Engineer: The target is elongation factor 1-beta from Euryarchaeota, possibly a single domain of it: MGRVAATIKIMPKDPDVDMDKLKDEIKKMIPKGVELKNFDVKPIAFGLMALYALFVMEDKEGGTEDIERAISRLEDVESVMVESVGLI

The starting binder is a nanobody of 118 residues: QVQLQESGGGLVQAGGSLRLSCAASGTIFSILAQGWYRQAPGKEREFVATITKRGKIQYADSVKGRFTISRDNAKNTVYLQMNSLKPEDTAVYYCAVLVSESLGLLYWGQGTQVTVSS

Predicted complex (target, then binder):
Amino acid sequence: MGRVAATIKIMPKDPDVDMDKLKDEIKKMIPKGVELKNFDVKPIAFGLMALYALFVMEDKEGGTEDIERAISRLEDVESVMVESVGLI
Amino acid sequence: QVQLQESGGGLVQAGGSLRLSCAASGTIFSILAQGWYRQAPGKEREFVATITKRGKIQYADSVKGRFTISRDNAKNTVYLQMNSLKPEDTAVYYCAVLVSESLGLLYWGQGTQVTVSS
């Protein structure tokens, strides 16, 4: 039916986290039926950066929960939040 | 929700010292970083100093060597020791805390005025 675009905000544990390494780790865990469109890295405060990931997936049961859980288990990730979800 | 209480501001002569304190209370959150910003009249709020969860300290270039940030984790309190104060340090100083549960939201204190004369 339709497809869903989701922006996931990923907070690293501290300013020393290698954002390129973090991007590579996320790329390896993308579930079937989910497409990573891009990353954006934005400063937040105090030298900390947030990683924003845009995913596109089929509108199905569970939504973004599987990829949220996978990213949350990464050693360098402090927290994960779905910032927006929309049909496209 | 985090509540922030600043203290220690006031009027001081150039070359003098002040110590600011910021106590955090409220709902228990994981604090990623704590620190200070300041805003002089007619200027944008600017970064002053921070200490991160893992203990990394950073200062704005304009205050390096004069200001020292420290914290007491048992009291959830961050301090700013300001030495060799200059008139250009005159500003409202804001305590700020970055928490993980809010995905990088900053909580701000109401600010404390620091005025350096002469």

Where is the site?

Analyst: It spans the target's strand residues Lys9 to Pro12, Ile44, Ala45, Leu48, Ala50, Glu78, Ser79 and Met81, and its loop residues Lys13 to Val17, Phe46, Gly47, Glu75 and Asp76. Numbering runs sequentially along each chain, not by an antibody scheme. Every structure and effect here is a computer prediction, with no lab measurement behind it.

Engineer: What does Thr52Asp do in the binder's CDR2?

Analyst: The starting design has no reliable placement on the target, so Thr52 has no known partners. The replacement is predicted to diminish binding. The mutant cannot be placed either, which leaves the cause open.

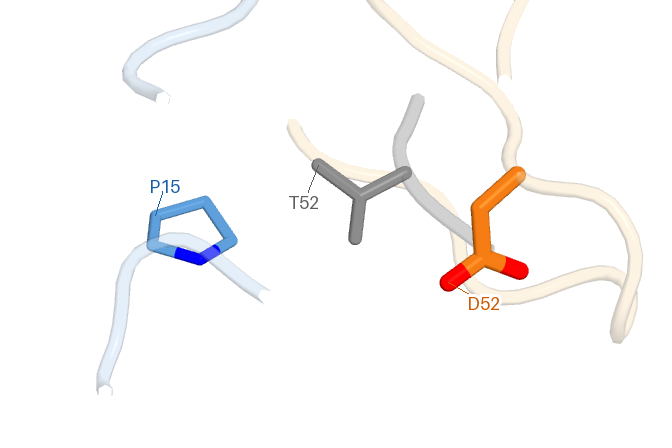
Thr52Asp near the target's Pro15, with the old side chain gray, the new one orange and target residues blue. Here and below, any dashes link polar atoms that lie close in one sampled model; only those that persist from model to model count as bonds in the text.

Engineer: And Ser100Gly, in CDR3?

Analyst: The serine's partners are likewise unknown. Predicted binding stays about the same and the placement remains uncertain, so the starting design is still the running best.

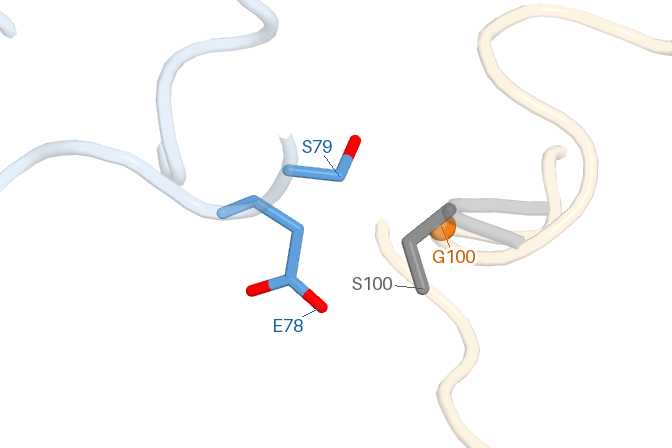
Ser100Gly with the target's Glu78 and Ser79.

Engineer: What about Gly104Asp, in the same loop?

Analyst: Gly104 has no assignable contacts. This mutant is expected to be a stronger binder and becomes the running best. The nanobody now takes a definite position, yet Asp104 touches nothing consistently, so contacts don't explain the gain. Replacing a flexible glycine may steady the loop.

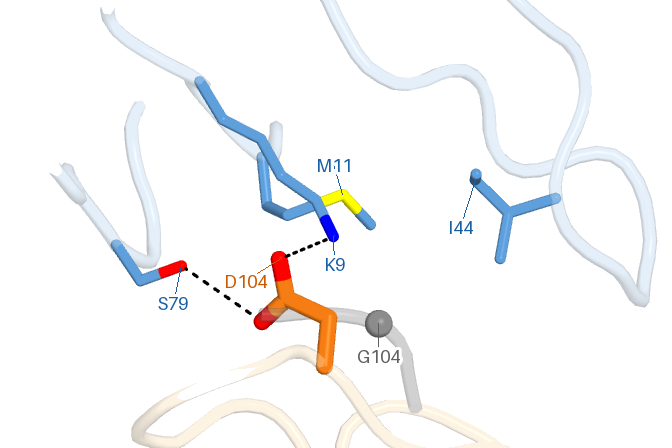
Gly104Asp with the target's Lys9, Met11, Ile44 and Ser79.

Engineer: With Asp104 in place, how does Ser100Arg fare?

Analyst: Ser100 grazes the target's Met11, Glu78 and Ser79. Arginine there is predicted to diminish binding, and the placement turns uncertain. Its charge could complement the glutamate, but the side chain may be too long for the space.

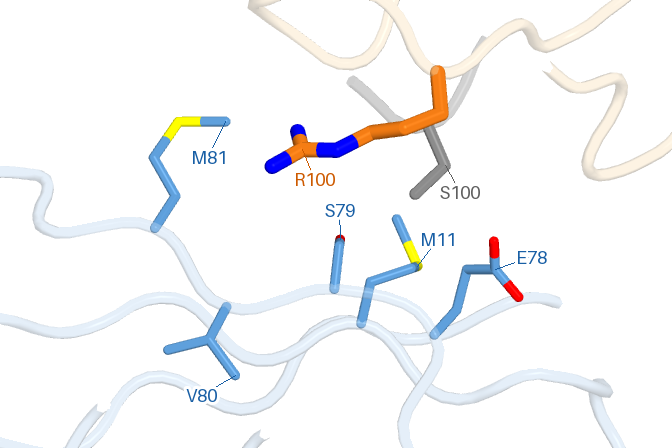
Ser100Arg with the target's Met11, Glu78, Ser79 and Met81.

Engineer: What happens with Phe29Ser/Lys53Ser?

Analyst: Phe29, in CDR1, has no lasting contact, while Lys53, in CDR2, forms a salt bridge with the target's Glu78. A weaker binder is expected, with no dependable position. Losing the charge pair is a plausible cause, though Phe29 might also support its own loop.

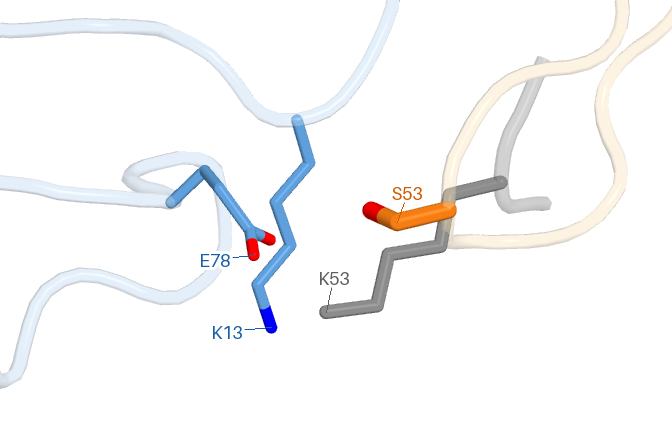
Lys53Ser with the target's Lys13 and Glu78.

Engineer: How about Leu32Phe in CDR1?

Analyst: Leu32 rests against the target's Met11 and Glu78. The replacement is predicted to diminish binding. Phenylalanine keeps both partners, and the binder picks up contacts with the target's Asp14, Pro15 and Phe46. However, its Ser30 loses a hydrogen bond to the target's Glu78, and its Leu103 leaves the target's Met81. The ring may shift the fit at a net cost.

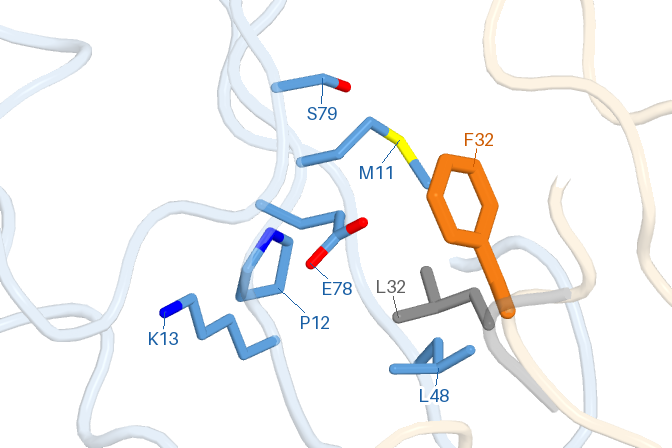
Leu32Phe with the target's Met11, Lys13, Leu48 and Glu78.

Engineer: And Ala33Met/Ala96Val?

Analyst: These alanines, in CDR1 and CDR3, both touch the target's Phe46. Expected binding hardly changes, so the pair is not kept. Both new residues still meet that ring, and Met33 also reaches the target's Pro15 and Leu48. The binder's Thr52 and Lys56 lose touch with the target's Pro15 and Asp16, respectively, perhaps cancelling any benefit.

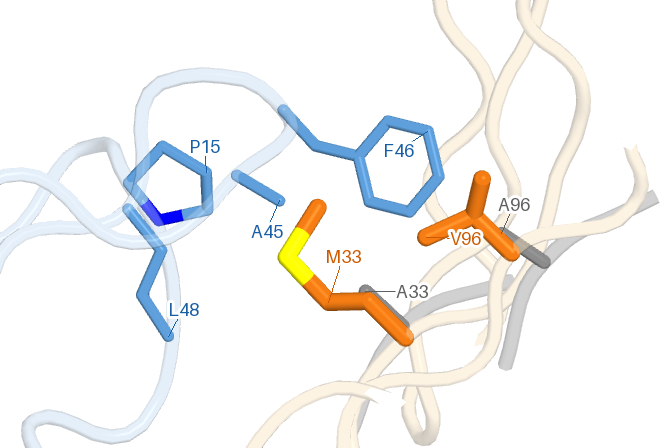
Ala33Met/Ala96Val with the target's Pro15, Ala45, Phe46 and Leu48.

Engineer: What does Ser30Gln do?

Analyst: Ser30, in CDR1, hydrogen bonds to the target's Glu78. The mutant is expected to be a weaker binder and cannot be placed reliably. Glutamine can also donate a hydrogen bond, but its extra length may spoil the geometry.

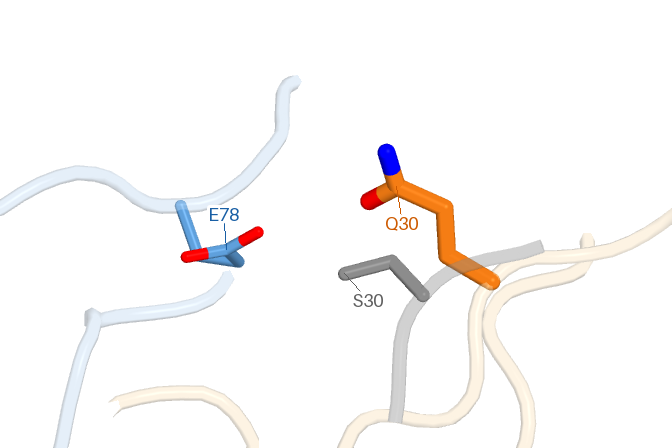
Ser30Gln with the target's Glu78.

Engineer: What about Leu103Phe in CDR3?

Analyst: Leu103 lies against the target's Met81. The replacement is predicted to leave binding about level, and the running best stands. The ring keeps that contact and adds the target's Glu83, while the binder's Ser100 settles against the target's Met11. A charged neighbour probably offers a nonpolar ring little.

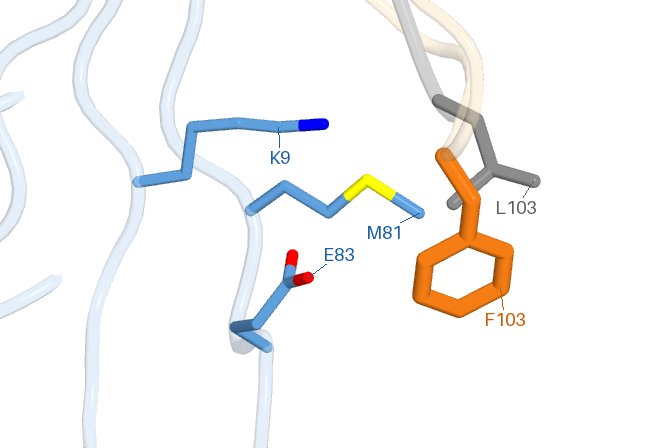
Leu103Phe with the target's Lys9, Met81 and Glu83.

Engineer: And Lys53Asn?

Analyst: Lys53 pairs with the target's Glu78. Asparagine is predicted to diminish binding, and the binder's position becomes unclear. Because this replacement stands alone, it suggests that the lysine itself matters: a short, neutral side chain cannot make the salt bridge.

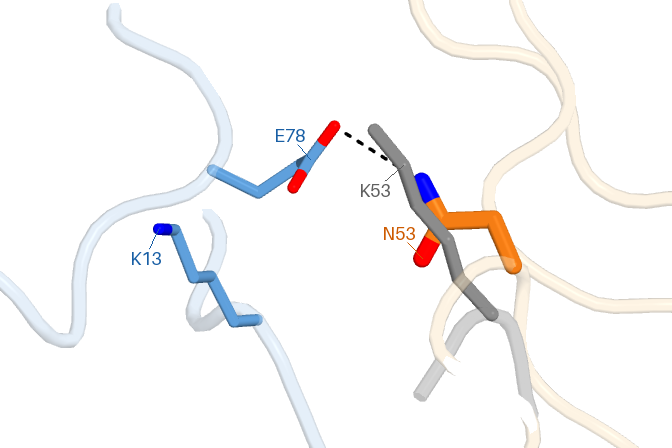
Lys53Asn with the target's Lys13 and Glu78.

Engineer: How does Arg54Ser/Ser102Lys do?

Analyst: Arg54, in CDR2, forms salt bridges with the target's Asp14 and Asp76, and also lies against its like-charged Lys13. Ser102, in CDR3, brushes the target's Met81. The result is expected to be a weaker binder, with no trustworthy placement. Removing the arginine's charge pairs seems a likely cost, but the new lysine may share the blame.

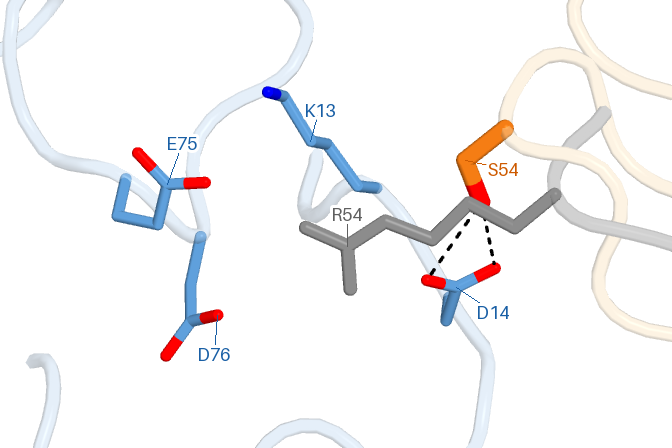
Arg54Ser with the target's Lys13, Asp14, Glu75 and Asp76.

Engineer: What about Gly35Tyr, at the end of CDR1?

Analyst: Gly35 makes only faint contact with the target's Phe46. Tyrosine is predicted to diminish binding sharply, and no clear binding position remains. Having no side chain, glycine probably leaves room for the target's ring, which tyrosine would take up.

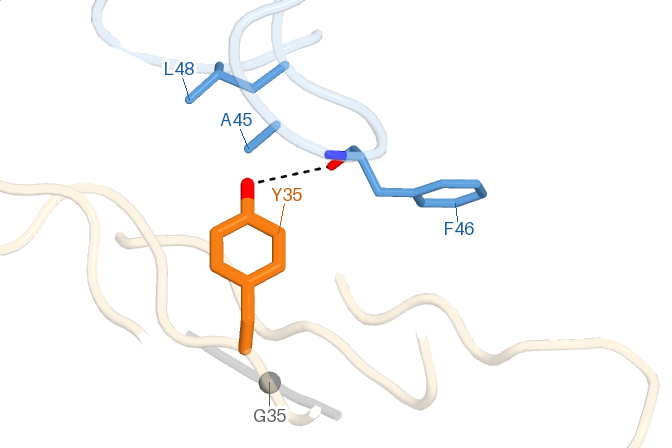
Gly35Tyr with the target's Ala45, Phe46 and Leu48.

Engineer: And Leu32Phe/Gln58Leu?

Analyst: Leu32 touches the target's Met11 and Glu78, and Gln58, in CDR2, skims its Pro15 and Phe46. Together the replacements are predicted to boost binding, and both join the running best. Phe32 now also reaches the target's Lys13 and Leu48, while Leu58 sits against its Pro15 and Leu48. The binder's Leu98 gains the target's Phe46, though the hydrogen bond from the binder's Ser30 disappears. Since Phe32 alone is unfavorable, Leu58 makes the difference, perhaps by completing a nonpolar cluster around the target's Leu48. Its effect without Phe32 is unknown.

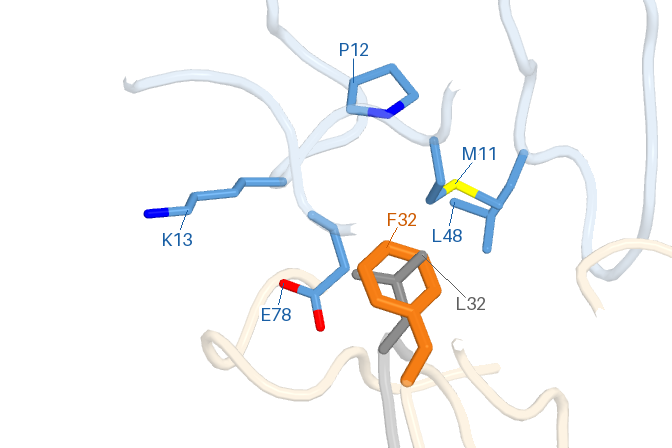
Leu32Phe with the target's Met11, Lys13, Leu48 and Glu78.

Engineer: What does Leu103Phe do on this background?

Analyst: Here Leu103 contacts the target's Lys9 and Met11. This mutant is expected to be a stronger binder, and it takes over as the running best. The ring spreads across the target's Lys9, Ile10, Met11, Ala50, Ser79, Val80 and Met81. The same replacement is neutral on the earlier background, so the altered fit probably presents it with a broader, largely nonpolar strand surface.

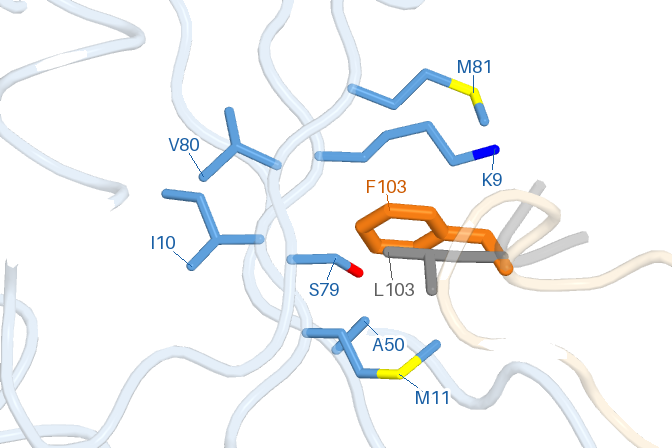
Leu103Phe with the target's Lys9, Ile10, Met11, Ala50, Ser79, Val80 and Met81.

Engineer: How about Thr50Asn/Leu106Met?

Analyst: Thr50, in CDR2, touches the target's Phe46, and Leu106, in CDR3, touches its Ala45 and Phe46. The pair is predicted to diminish binding greatly. Those contacts persist, and Asn50 even adds a hydrogen bond to the backbone of the target's Phe46, while the binder's Leu98 loses the target's Met11. That hardly explains so large a drop, and neither replacement can be singled out.

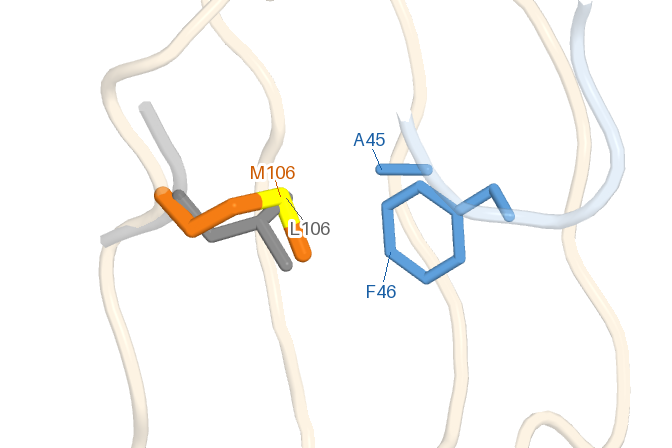
Leu106Met with the target's Ala45 and Phe46.

Engineer: And Phe32Ile/Leu106Phe?

Analyst: Phe32 covers the target's Met11, Lys13, Leu48 and Glu78, while Leu106 meets its Ala45 and Phe46. A much weaker binder is expected. Phe106 keeps the same partners, but Ile32 retains only the target's Met11 and Glu78. The binder's Leu58 loses the target's Leu48, and its Ser100 loses hydrogen bonds to the target's Glu78 and Ser79. The smaller residue may loosen the cluster, or the larger one may displace CDR3.

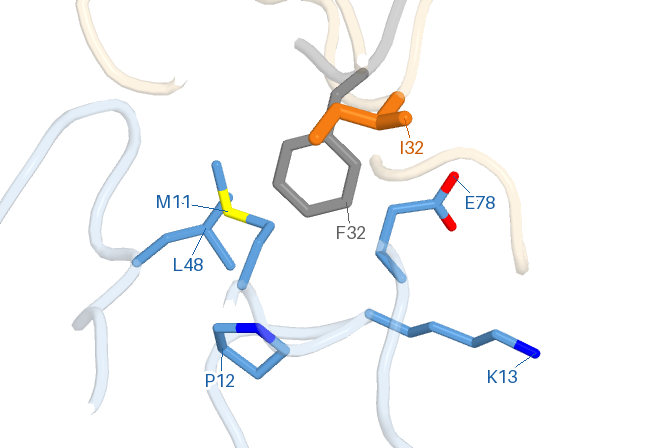
Phe32Ile with the target's Met11, Lys13, Leu48 and Glu78.

Engineer: What happens with Leu58Phe/Asp104Ile?

Analyst: Leu58 lies against the target's Pro15 and Leu48. Asp104 by now forms a salt bridge with the target's Lys9 and touches its Ile44. The replacements are predicted to diminish binding steeply. Phe58 trades the target's Leu48 for Asp16, and Ile104 touches only the target's Met11. The binder's Ser100 also loses its backbone hydrogen bond to the target's Ser79. Both the missing charge pair and the disturbed cluster could contribute.

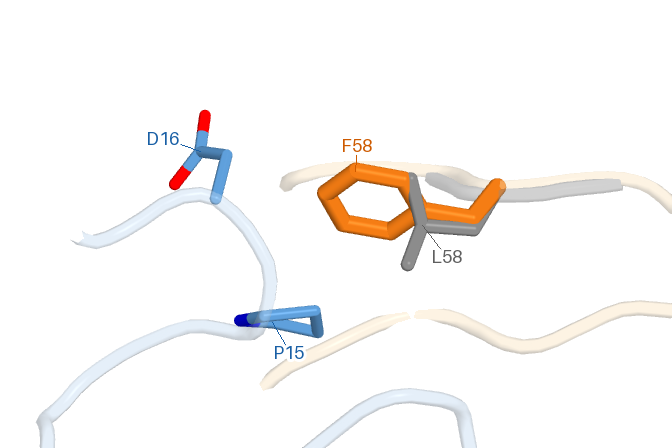
Leu58Phe with the target's Pro15 and Asp16, the old binder laid onto the new pose.

Engineer: What about Thr52Val/Ser102Asn?

Analyst: Thr52 only grazes the target's Asp14, Pro15 and Leu48, as Ser102 does its Met81. This pair is predicted to boost binding and enters the running best. Val52 sits firmly against the same partners, while Asn102 stays marginal. The binder's Arg54 gains a salt bridge to the target's Asp76 and its Lys56 reaches the target's Asp16, although its Phe103 leaves the target's Ala50 and Val80. Swapping a hydroxyl for a methyl may suit this nonpolar patch, but neither replacement is tested alone.

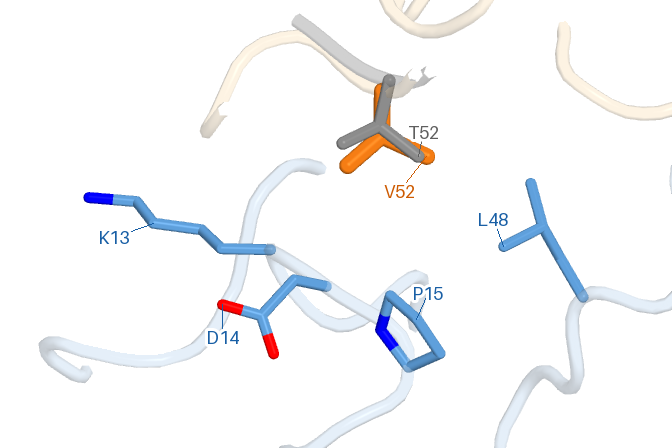
Thr52Val with the target's Lys13, Asp14, Pro15 and Leu48.

Engineer: And Ala96His/Ser100Leu?

Analyst: Ala96 touches the target's Phe46. Ser100 hydrogen bonds to the target's Glu78 and, through the backbone, to its Ser79. The mutant is expected to be a far weaker binder. His96 still meets that phenylalanine, but Leu100 loses both bonds and touches the target's Met11 instead. The binder's Leu98 and Phe103 lose the target's Ala45 and Lys9, respectively. Added bulk at either position may push CDR3 out of place.

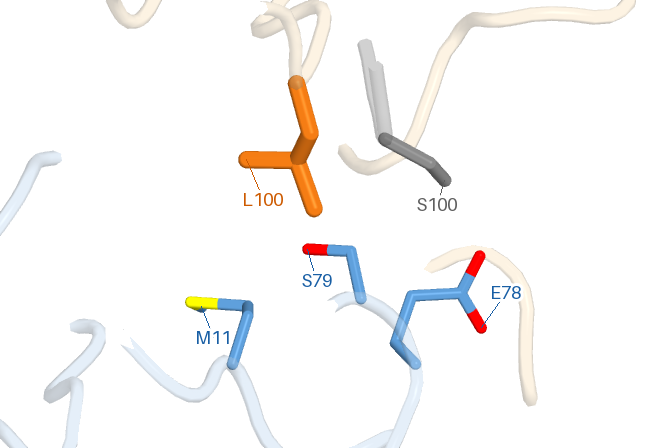
Ser100Leu with the target's Met11, Glu78 and Ser79.

Engineer: Which design comes out best overall?

Analyst: The one carrying Leu32Phe/Thr52Val/Gln58Leu/Ser102Asn/Leu103Phe/Gly104Asp. It is expected to be a far stronger binder than the start, and its interface is modelled with confidence.

Its sequence is: QVQLQESGGGLVQAGGSLRLSCAASGTIFSIFAQGWYRQAPGKEREFVATIVKRGKILYADSVKGRFTISRDNAKNTVYLQMNSLKPEDTAVYYCAVLVSENFDLLYWGQGTQVTVSS

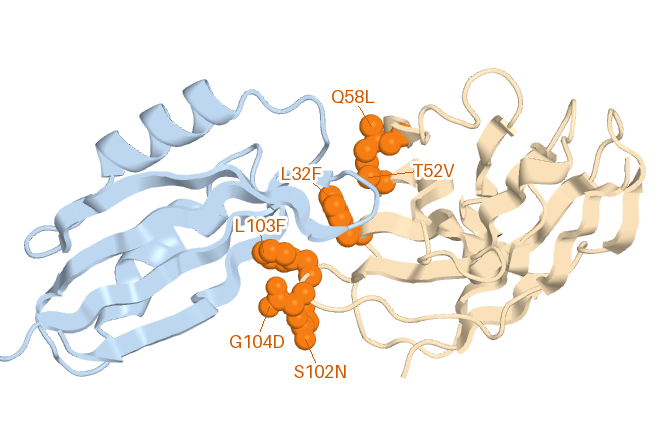
The final complex, with the target pale blue, the binder pale orange and side chains that differ from the start as orange spheres.

Engineer: So what does this target want from a binder?

Analyst: The predictions favor a pocket for the target's Phe46, lined by the binder's Ala33, Thr50, Ala96, Leu98 and Leu106 and its framework residues Tyr37 and Phe47, with Gly35 left small. Beside it, they favor nonpolar cover for the target's Met11, Pro15 and Leu48, supplied by the binder's Phe32, Val52, Leu58 and Phe103. Both phenylalanines depend on context, paying off only once Leu58 is present.

Around that core, they favor complementary charges: the binder's Lys53 with the target's Glu78, Arg54 with its Asp14 and Asp76, Lys56 with its Asp16, and Asp104 with its Lys9. A small serine at binder position 100 supplies hydrogen bonds to the target's Glu78 and Ser79.

They disfavor bulk at binder positions 35 and 100, glutamine at 30, and removing the charge at 53. Aspartate at 52 also fares poorly, on the starting design. Mutants that strip the charge from 54 or 104, or replace Leu106, are all predicted to be weaker, though each carries a second replacement that could be responsible.